# Mutating a minibinder against a plasmid stabilization protein

The target is a plasmid stabilization protein from Hyphomicrobiales.

Target sequence: MAAVVYSKRARADMLDLWLWIAEKNGPPIADTVIDRIEQRISSLERHPQMGPKRPDIARGARILVIERWLVLYTCDSDDVRIVRVIDGASDLRDIGWEE

Starting binder sequence: SLELVKEFLEVIGEVAEEQEKKNPSLEDVKEMIDDIREEYLYVFLTNPDMTLEEAVKKFIEHMKELKESFDEEGNKLLDAVIEAAEKFLAEN

The two are predicted to dock like this:
């Protein structure tokens, strides 16, 4: 099974997302959305190559799509690193790619 | 075109569902395929220069890569999906 690690930026993204959803829809809905995203990310432990490659975003980039949310990650051997969690409507050329 | 990509992804979903009906233990693999279908629609929509042929070939290579992390039964579903994708590519 692969090890899954969140970057500092991805952890900040998740907190920002929770806060945004909680403000719009209340904390229980925010918890539900975050749990779905985290559950999908945890499946990368068994299937690290599950997400399609996106070399146009960055070298080694892969994505998952959960509803309107996009998870950007890399996998190298058995190491999965979550780089960003963003709104899927974001302009992918303008996002910051930092591990 | 977008219409052909949607048709392709629908065919993939139908094949994965048929495999799950034959072997209900593949529900998790079928659900993963459904998620990947949505991801490929996103890939196509956000990459305007990508042709249908490129999208289907990318999908085939991706499924072949995934076989490395599945057992024999999961690989039967992946093989069925790959075969359907290759057939779709040959016909279009």
């Amino acid at each position: 099974m692969a090890a899954v690690v969140y970057s500092k930026r991805a952890r900040a993204d998740m907190l920002d997302l929770w806060l945004w959803i909680a403000e719009k829809n209340g904390p229980p809905i925010a918890d539900t959305v975050i749990d779905r995203i985290e559950q999908r990310i945890s499946s990368l432990e068994r299937h690290p190559q599950m997400g399609p490659k996106r070399p146009d975003i960055a070298r080694g980039a892969r994505i998952l799509v959960i509803e309107r949310w996009l998870v950007l990650y890399t996998c190298d051997s058995d190491d999965v690193r979550i780089v960003r969690v963003i709104d899927g409507a974001s302009d992918l050329r303008d996002i910051g790619w930092e591990e | 075109s977008l219409e052909l990509v949607k048709e392709f992804l629908e065919v993939i979903g139908e094949v994965a569902e048929e495999q799950e009906k034959k072997n209900p233990s593949l529900e998790d693999v079928k659900e993963m395929i459904d998620d990947i279908r949505e991801e490929y629609l996103y890939v196509f929509l956000t990459n305007p220069d990508m042709t249908l042929e490129e999208a289907v070939k990318k999908f085939i290579e991706h499924m072949k890569e995934l076989k490395e992390s599945f057992d024999e039964e999961g690989n039967k579903l992946l093989d069925a999906v790959i075969e359907a994708a290759e057939k779709f590519l040959a016909e279009n």

All structures and effects described here are computed from models of the binding interface, not measured.

## Binder helices 2 and 3

The first candidate carries Y42→F in binder helix 2. The tyrosine rests against target I63, V65, L70, G88 and L92 and hydrogen-bonds to the G88 backbone. The calculation disfavors the mutation. Phenylalanine keeps I63, V65 and L70 but loses G88 and L92, suggesting that the hydroxyl anchors the ring. The parent sequence, meaning the best design so far, stays unchanged.

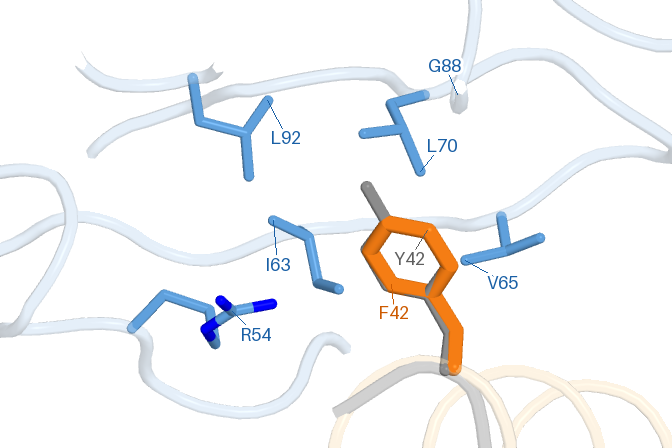
Y42→F near target I63, V65, L70 and G88, with the old side chain gray, the new one orange and target residues blue. These views use one predicted model apiece and draw its polar contacts as dashes; a bond that most other predictions lack is treated as absent in the text.

Next comes H62→N + L66→F in helix 3. Binder H62 hydrogen-bonds to the backbone of target Q49 and M50 and lies against G51 and P52, while binder L66 meets Q49. This candidate is expected to be a much weaker binder. No reliable pose emerges; asparagine may be too short, or phenylalanine too bulky.

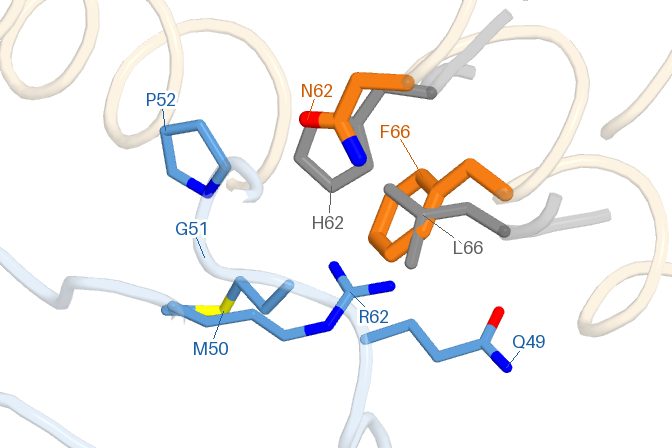
H62→N + L66→F beside target Q49 through P52.

I36→S + Y40→K + E65→D + L66→I spans both helices. Binder I36 grazes target M50, Y40 covers target P52, and E65 and L66 meet target Q49, with E65 also forming a salt bridge to target R62. The set is predicted to be very damaging. Its placement is uncertain, and no single mutation can be blamed.

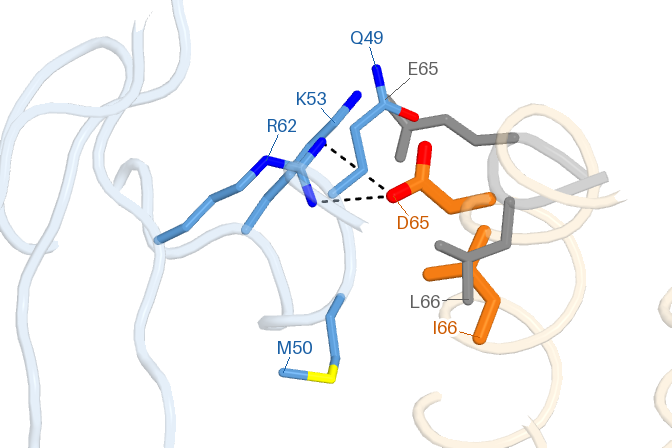
E65→D + L66→I near target Q49 and R62.

## Around target R40 and H47

D35→N + F70→M replaces a helix 2 aspartate that forms a salt bridge with target R40 and a loop phenylalanine that leans on target H47. The modelled interaction gets stronger, and both mutations enter the parent sequence. N35 still touches R40 without the salt bridge, and M70 still touches H47. These contacts do not explain the gain, which could come from either mutation.

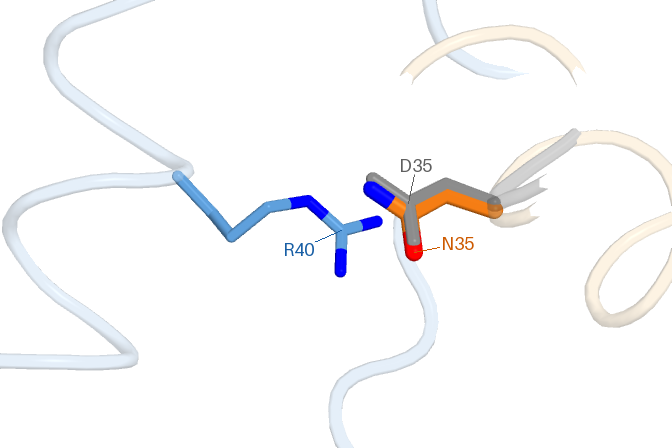
D35→N beside target R40.

E39→D + E65→P alters two glutamates. Binder E39 pairs with target R40, contacts P52, L64 and V65, and hydrogen-bonds to the V65 backbone; binder E65 engages target Q49 and R62. The calculation strongly disfavors the pair. D39 keeps its polar bonds but no longer nestles against L64 and V65, and P65 loses the salt bridge. Binder K58 also loses its bond to target K53, although binder D28 and I36 gain contacts with target R46 and M50. Shorter reach and proline's distortion of a helix are both plausible causes.

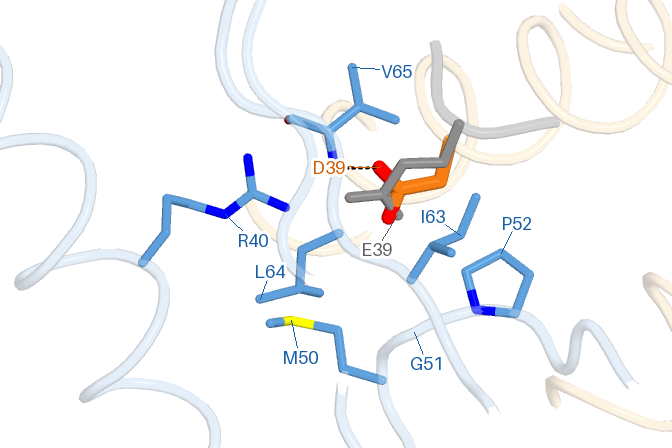
E39→D among target R40, P52, L64 and V65.

In E39→R + V43→T + T46→V + E65→Q, the same glutamates change along with V43, which touches target P52, and T46, which hydrogen-bonds to target R54. The modelled interaction gets far weaker. There is no dependable pose, but an arginine facing target R40 could be repelled.

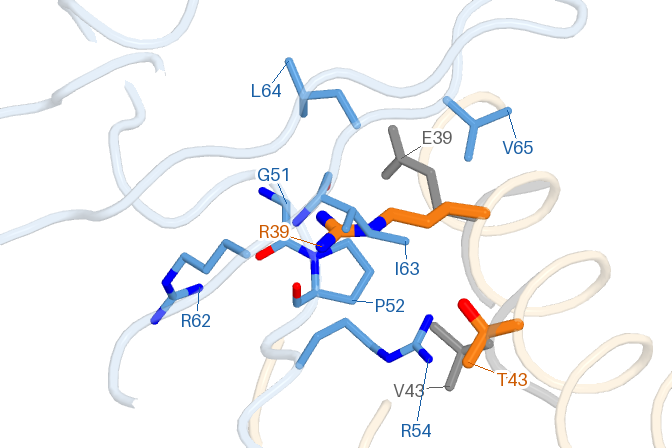
E39→R + V43→T, laid onto the parent's pose, near target P52, R54 and V65.

N35→Y puts an aromatic ring where asparagine meets target R40. A weaker binder is expected. Tyrosine also touches R40, so the contacts offer no clear reason, though the ring may be too large here.

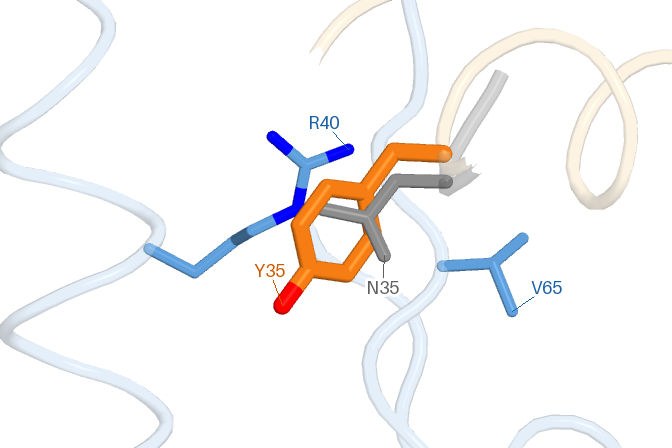
N35→Y with target R40 and V65.

## The target loop around P52 and K53

K58→E reverses the charge of a helix 3 residue that hydrogen-bonds to the backbone of target K53. The calculation favors it, and E58 joins the parent sequence. The glutamate only brushes K53, so removing repulsion between two lysines probably outweighs the lost bond.

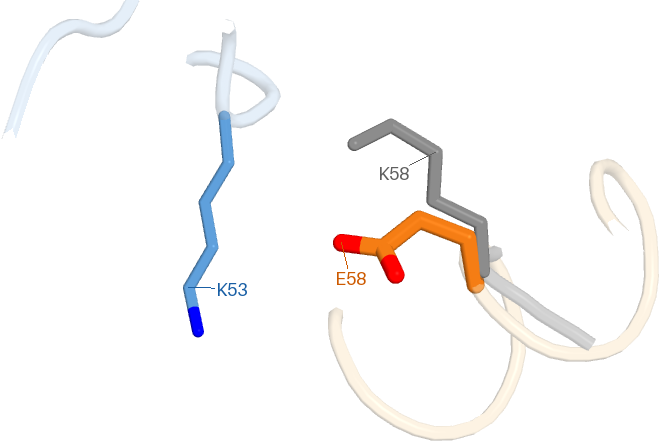
K58→E beside target K53.

Y40→K + Y42→F + E58→F + S69→T changes the residues facing target P52, the patch around V65, K53 and H47, respectively. The prediction is of severe damage. The complex cannot be modelled with confidence; Y42→F, already unfavorable alone, probably contributes.

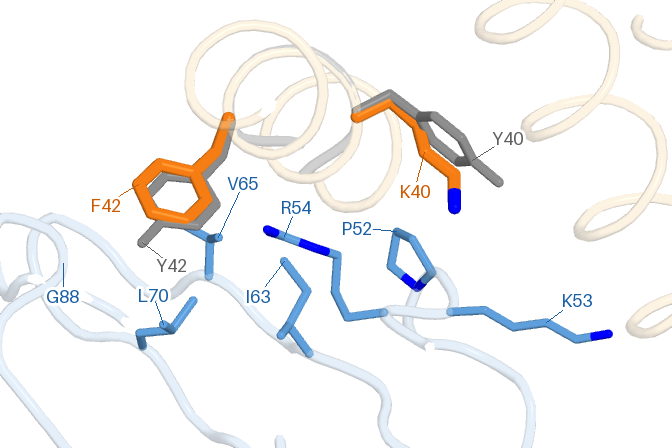
Y42→F + Y40→K, laid onto the parent's pose, near target P52, V65 and G88.

The next candidate is M32→L + I36→V + H62→Y + E65→A. Binder M32 sits against target H47 and M50, I36 skims that same methionine, and binder H62 and E65 bond to the target's loop backbone and R62, respectively. It is expected to bind much more weakly. No trustworthy arrangement results, perhaps because those polar bonds are disrupted.

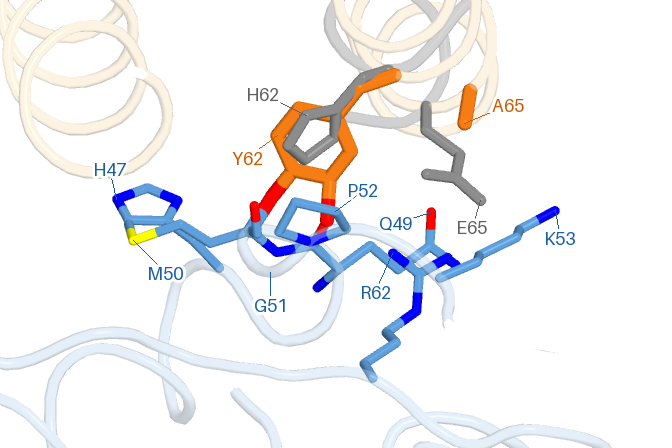
H62→Y + E65→A near target Q49, M50, P52 and R62.

## The target strand around V65

E38→I changes a helix 2 residue that has no persistent target contact. It is predicted to be tolerated, leaving the interaction about the same, and is not carried forward. Isoleucine reaches target V65, but that added nonpolar contact seems to bring little on its own.

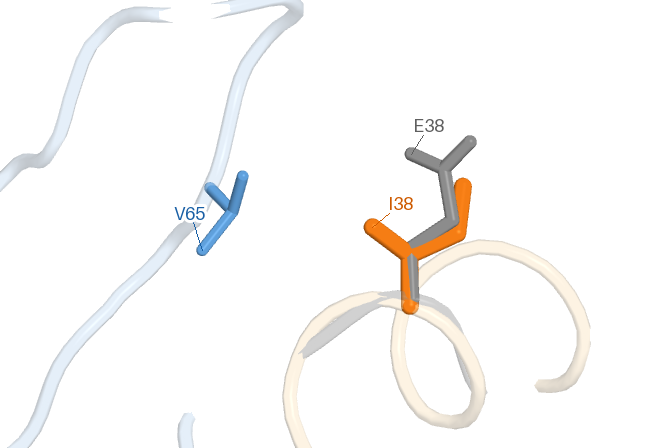
E38→I beside target V65.

E39→N + Y42→A + N47→I + E65→F replaces three residues that engage the target strand from R62 to V65, plus loop residue N47, which lightly touches target D56. The calculation disfavors this by a wide margin. The pose is unresolved, but losing two charges and a large ring probably removes much of the grip.

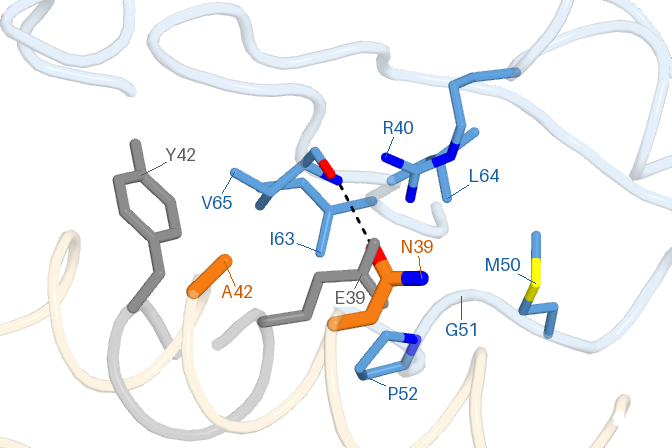
E39→N + Y42→A near target R40, I63, L64 and V65.

With E39→L + Y40→Q + T46→L + L66→P, the affected contacts include the salt bridge to target R40, the ring on P52, the hydrogen bond to R54 and light touches on Q49 and M50. Predicted binding falls steeply. The model finds no convincing placement. Leucines cannot replace the polar bonds, and proline may disturb helix 3.

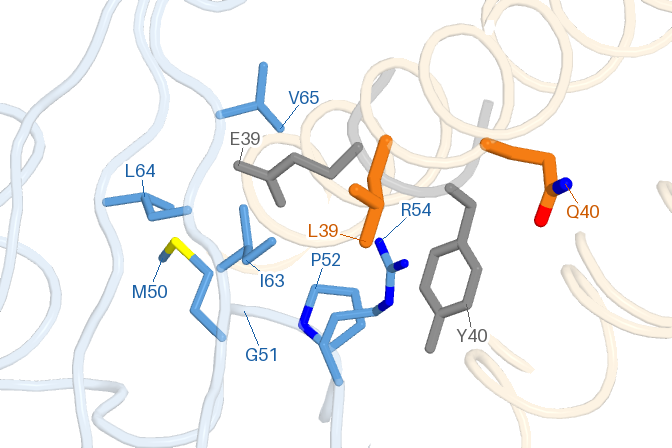
E39→L + Y40→Q near target P52, R54 and V65.

## Target Q49, M50 and the neighboring strand

L66→V shortens a side chain that now only grazes target Q49 and M50. The modelled interaction is essentially unchanged, and the parent sequence keeps leucine. Valine makes the same faint contacts, suggesting that little depends on the extra length.

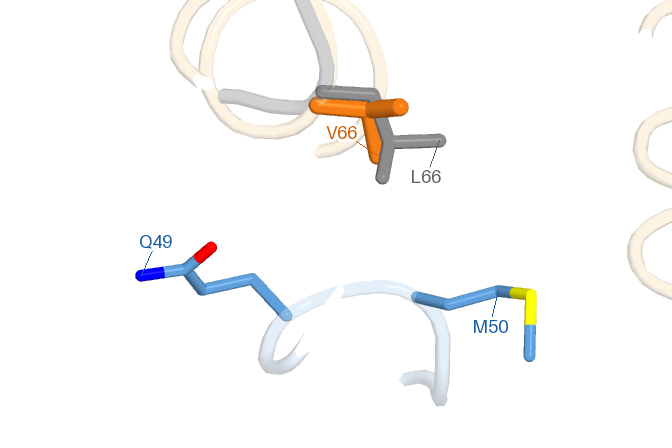
L66→V beside target Q49 and M50.

N35→S + Y42→M + E65→D + S69→R alters the partners of target R40, the V65 patch, R62 and H47, respectively. A far weaker binder is expected. With no reliable pose, the loss of the tyrosine's ring and hydroxyl is only one possible cause.

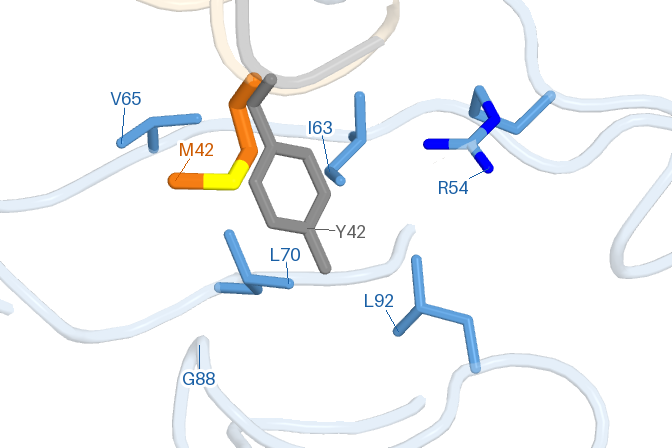
Y42→M among target I63, V65, L70 and G88.

I36→A trims a helix 2 residue in marginal contact with target M50. The mutation is predicted to be damaging. Alanine has no lasting target contact, and the larger isoleucine may also support the binder's own packing.

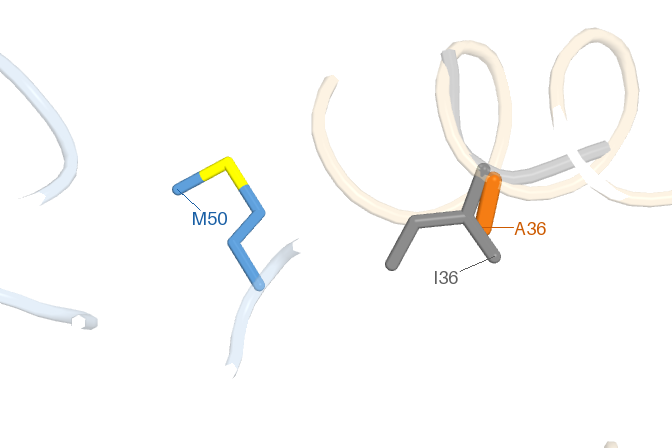
I36→A beside target M50.

M32→I + E65→Q + L66→H + S69→T changes residues along target H47, Q49 and M50, including the glutamate paired with R62 and the serine hydrogen-bonded to H47. The calculation heavily disfavors it. Its contacts cannot be assigned confidently, although neutral glutamine could not preserve the salt bridge.

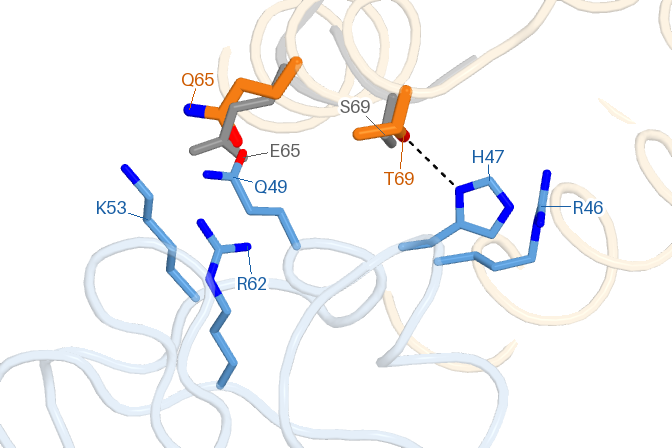
E65→Q + S69→T near target H47, Q49 and R62.

E39→D + S69→D shortens the glutamate that spans target R40 and V65 and replaces the serine bonded to target H47. The modelled interaction becomes much weaker. D39 keeps P52 and the backbone bond but loses its salt bridge and its fit against L64 and V65. D69 gives up H47 and merely brushes target Q49. These losses probably outweigh the closer contacts that binder I36 and L66 make with target M50 and Q49.

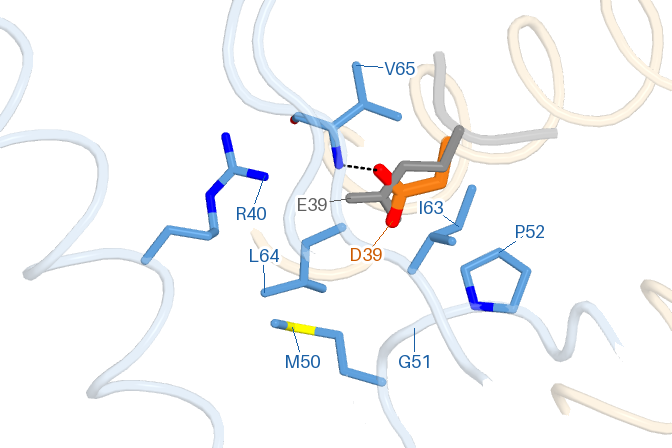
E39→D with target R40, P52, L64 and V65.

## The interface rim and the binder beyond it

E20→A + K22→E + E38→I + E54→K changes residues across all three binder helices, none in steady contact with the target. The combination is predicted to be advantageous and becomes the parent sequence. I38 settles against target V65, while the other three still make no steady contact. Binder N47 now rests on target D56, and binder V43 loses target P52. Since E38→I alone made little difference, the other mutations probably contribute, perhaps through charge distribution or helix stability, but none is tested separately.

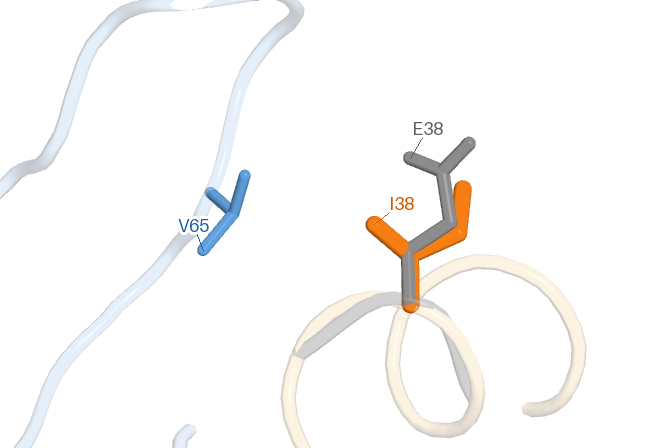
E38→I next to target V65.

## The whole interface

The best design carries E20→A + K22→E + D35→N + E38→I + E54→K + K58→E + F70→M. Its interface is modelled confidently, and it is expected to be a much stronger binder than the starting design.

Final binder sequence: SLELVKEFLEVIGEVAEEQAKENPSLEDVKEMIDNIRIEYLYVFLTNPDMTLEKAVKEFIEHMKELKESMDEEGNKLLDAVIEAAEKFLAEN

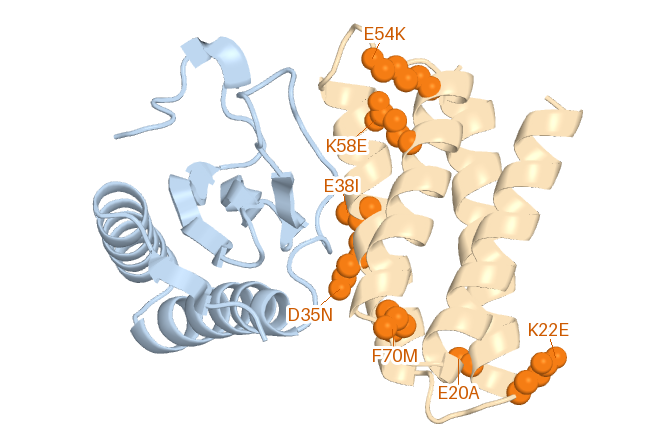
The final complex, with the target pale blue, the binder pale orange and the side chains that differ from the start as orange spheres.

Against this target, the predictions favor keeping the central contacts and adjusting their surroundings. On binder helix 2, they favor tyrosine at 42, with its ring on the target's nonpolar patch and its hydroxyl at G88, and a glutamate at 39 long enough to span target R40 and V65. Binder Y40 covers target P52, while binder T46, H62, E65 and S69 supply polar partners for target R54, the Q49–M50 backbone, R62 and H47. Of these positions only 42 is tested alone, so the case for the others is less certain.

Around this core, the calculation prefers glutamate to lysine at binder position 58, isoleucine to alanine at 36 and asparagine to tyrosine at 35, and it favors N35 and M70 as a pair. Isoleucine at 38 and valine at 66 are tolerated. The predictions argue against removing the Y42 hydroxyl and, with less certainty about individual causes, against shortening E39, placing proline in helix 3 or replacing several central contacts at once.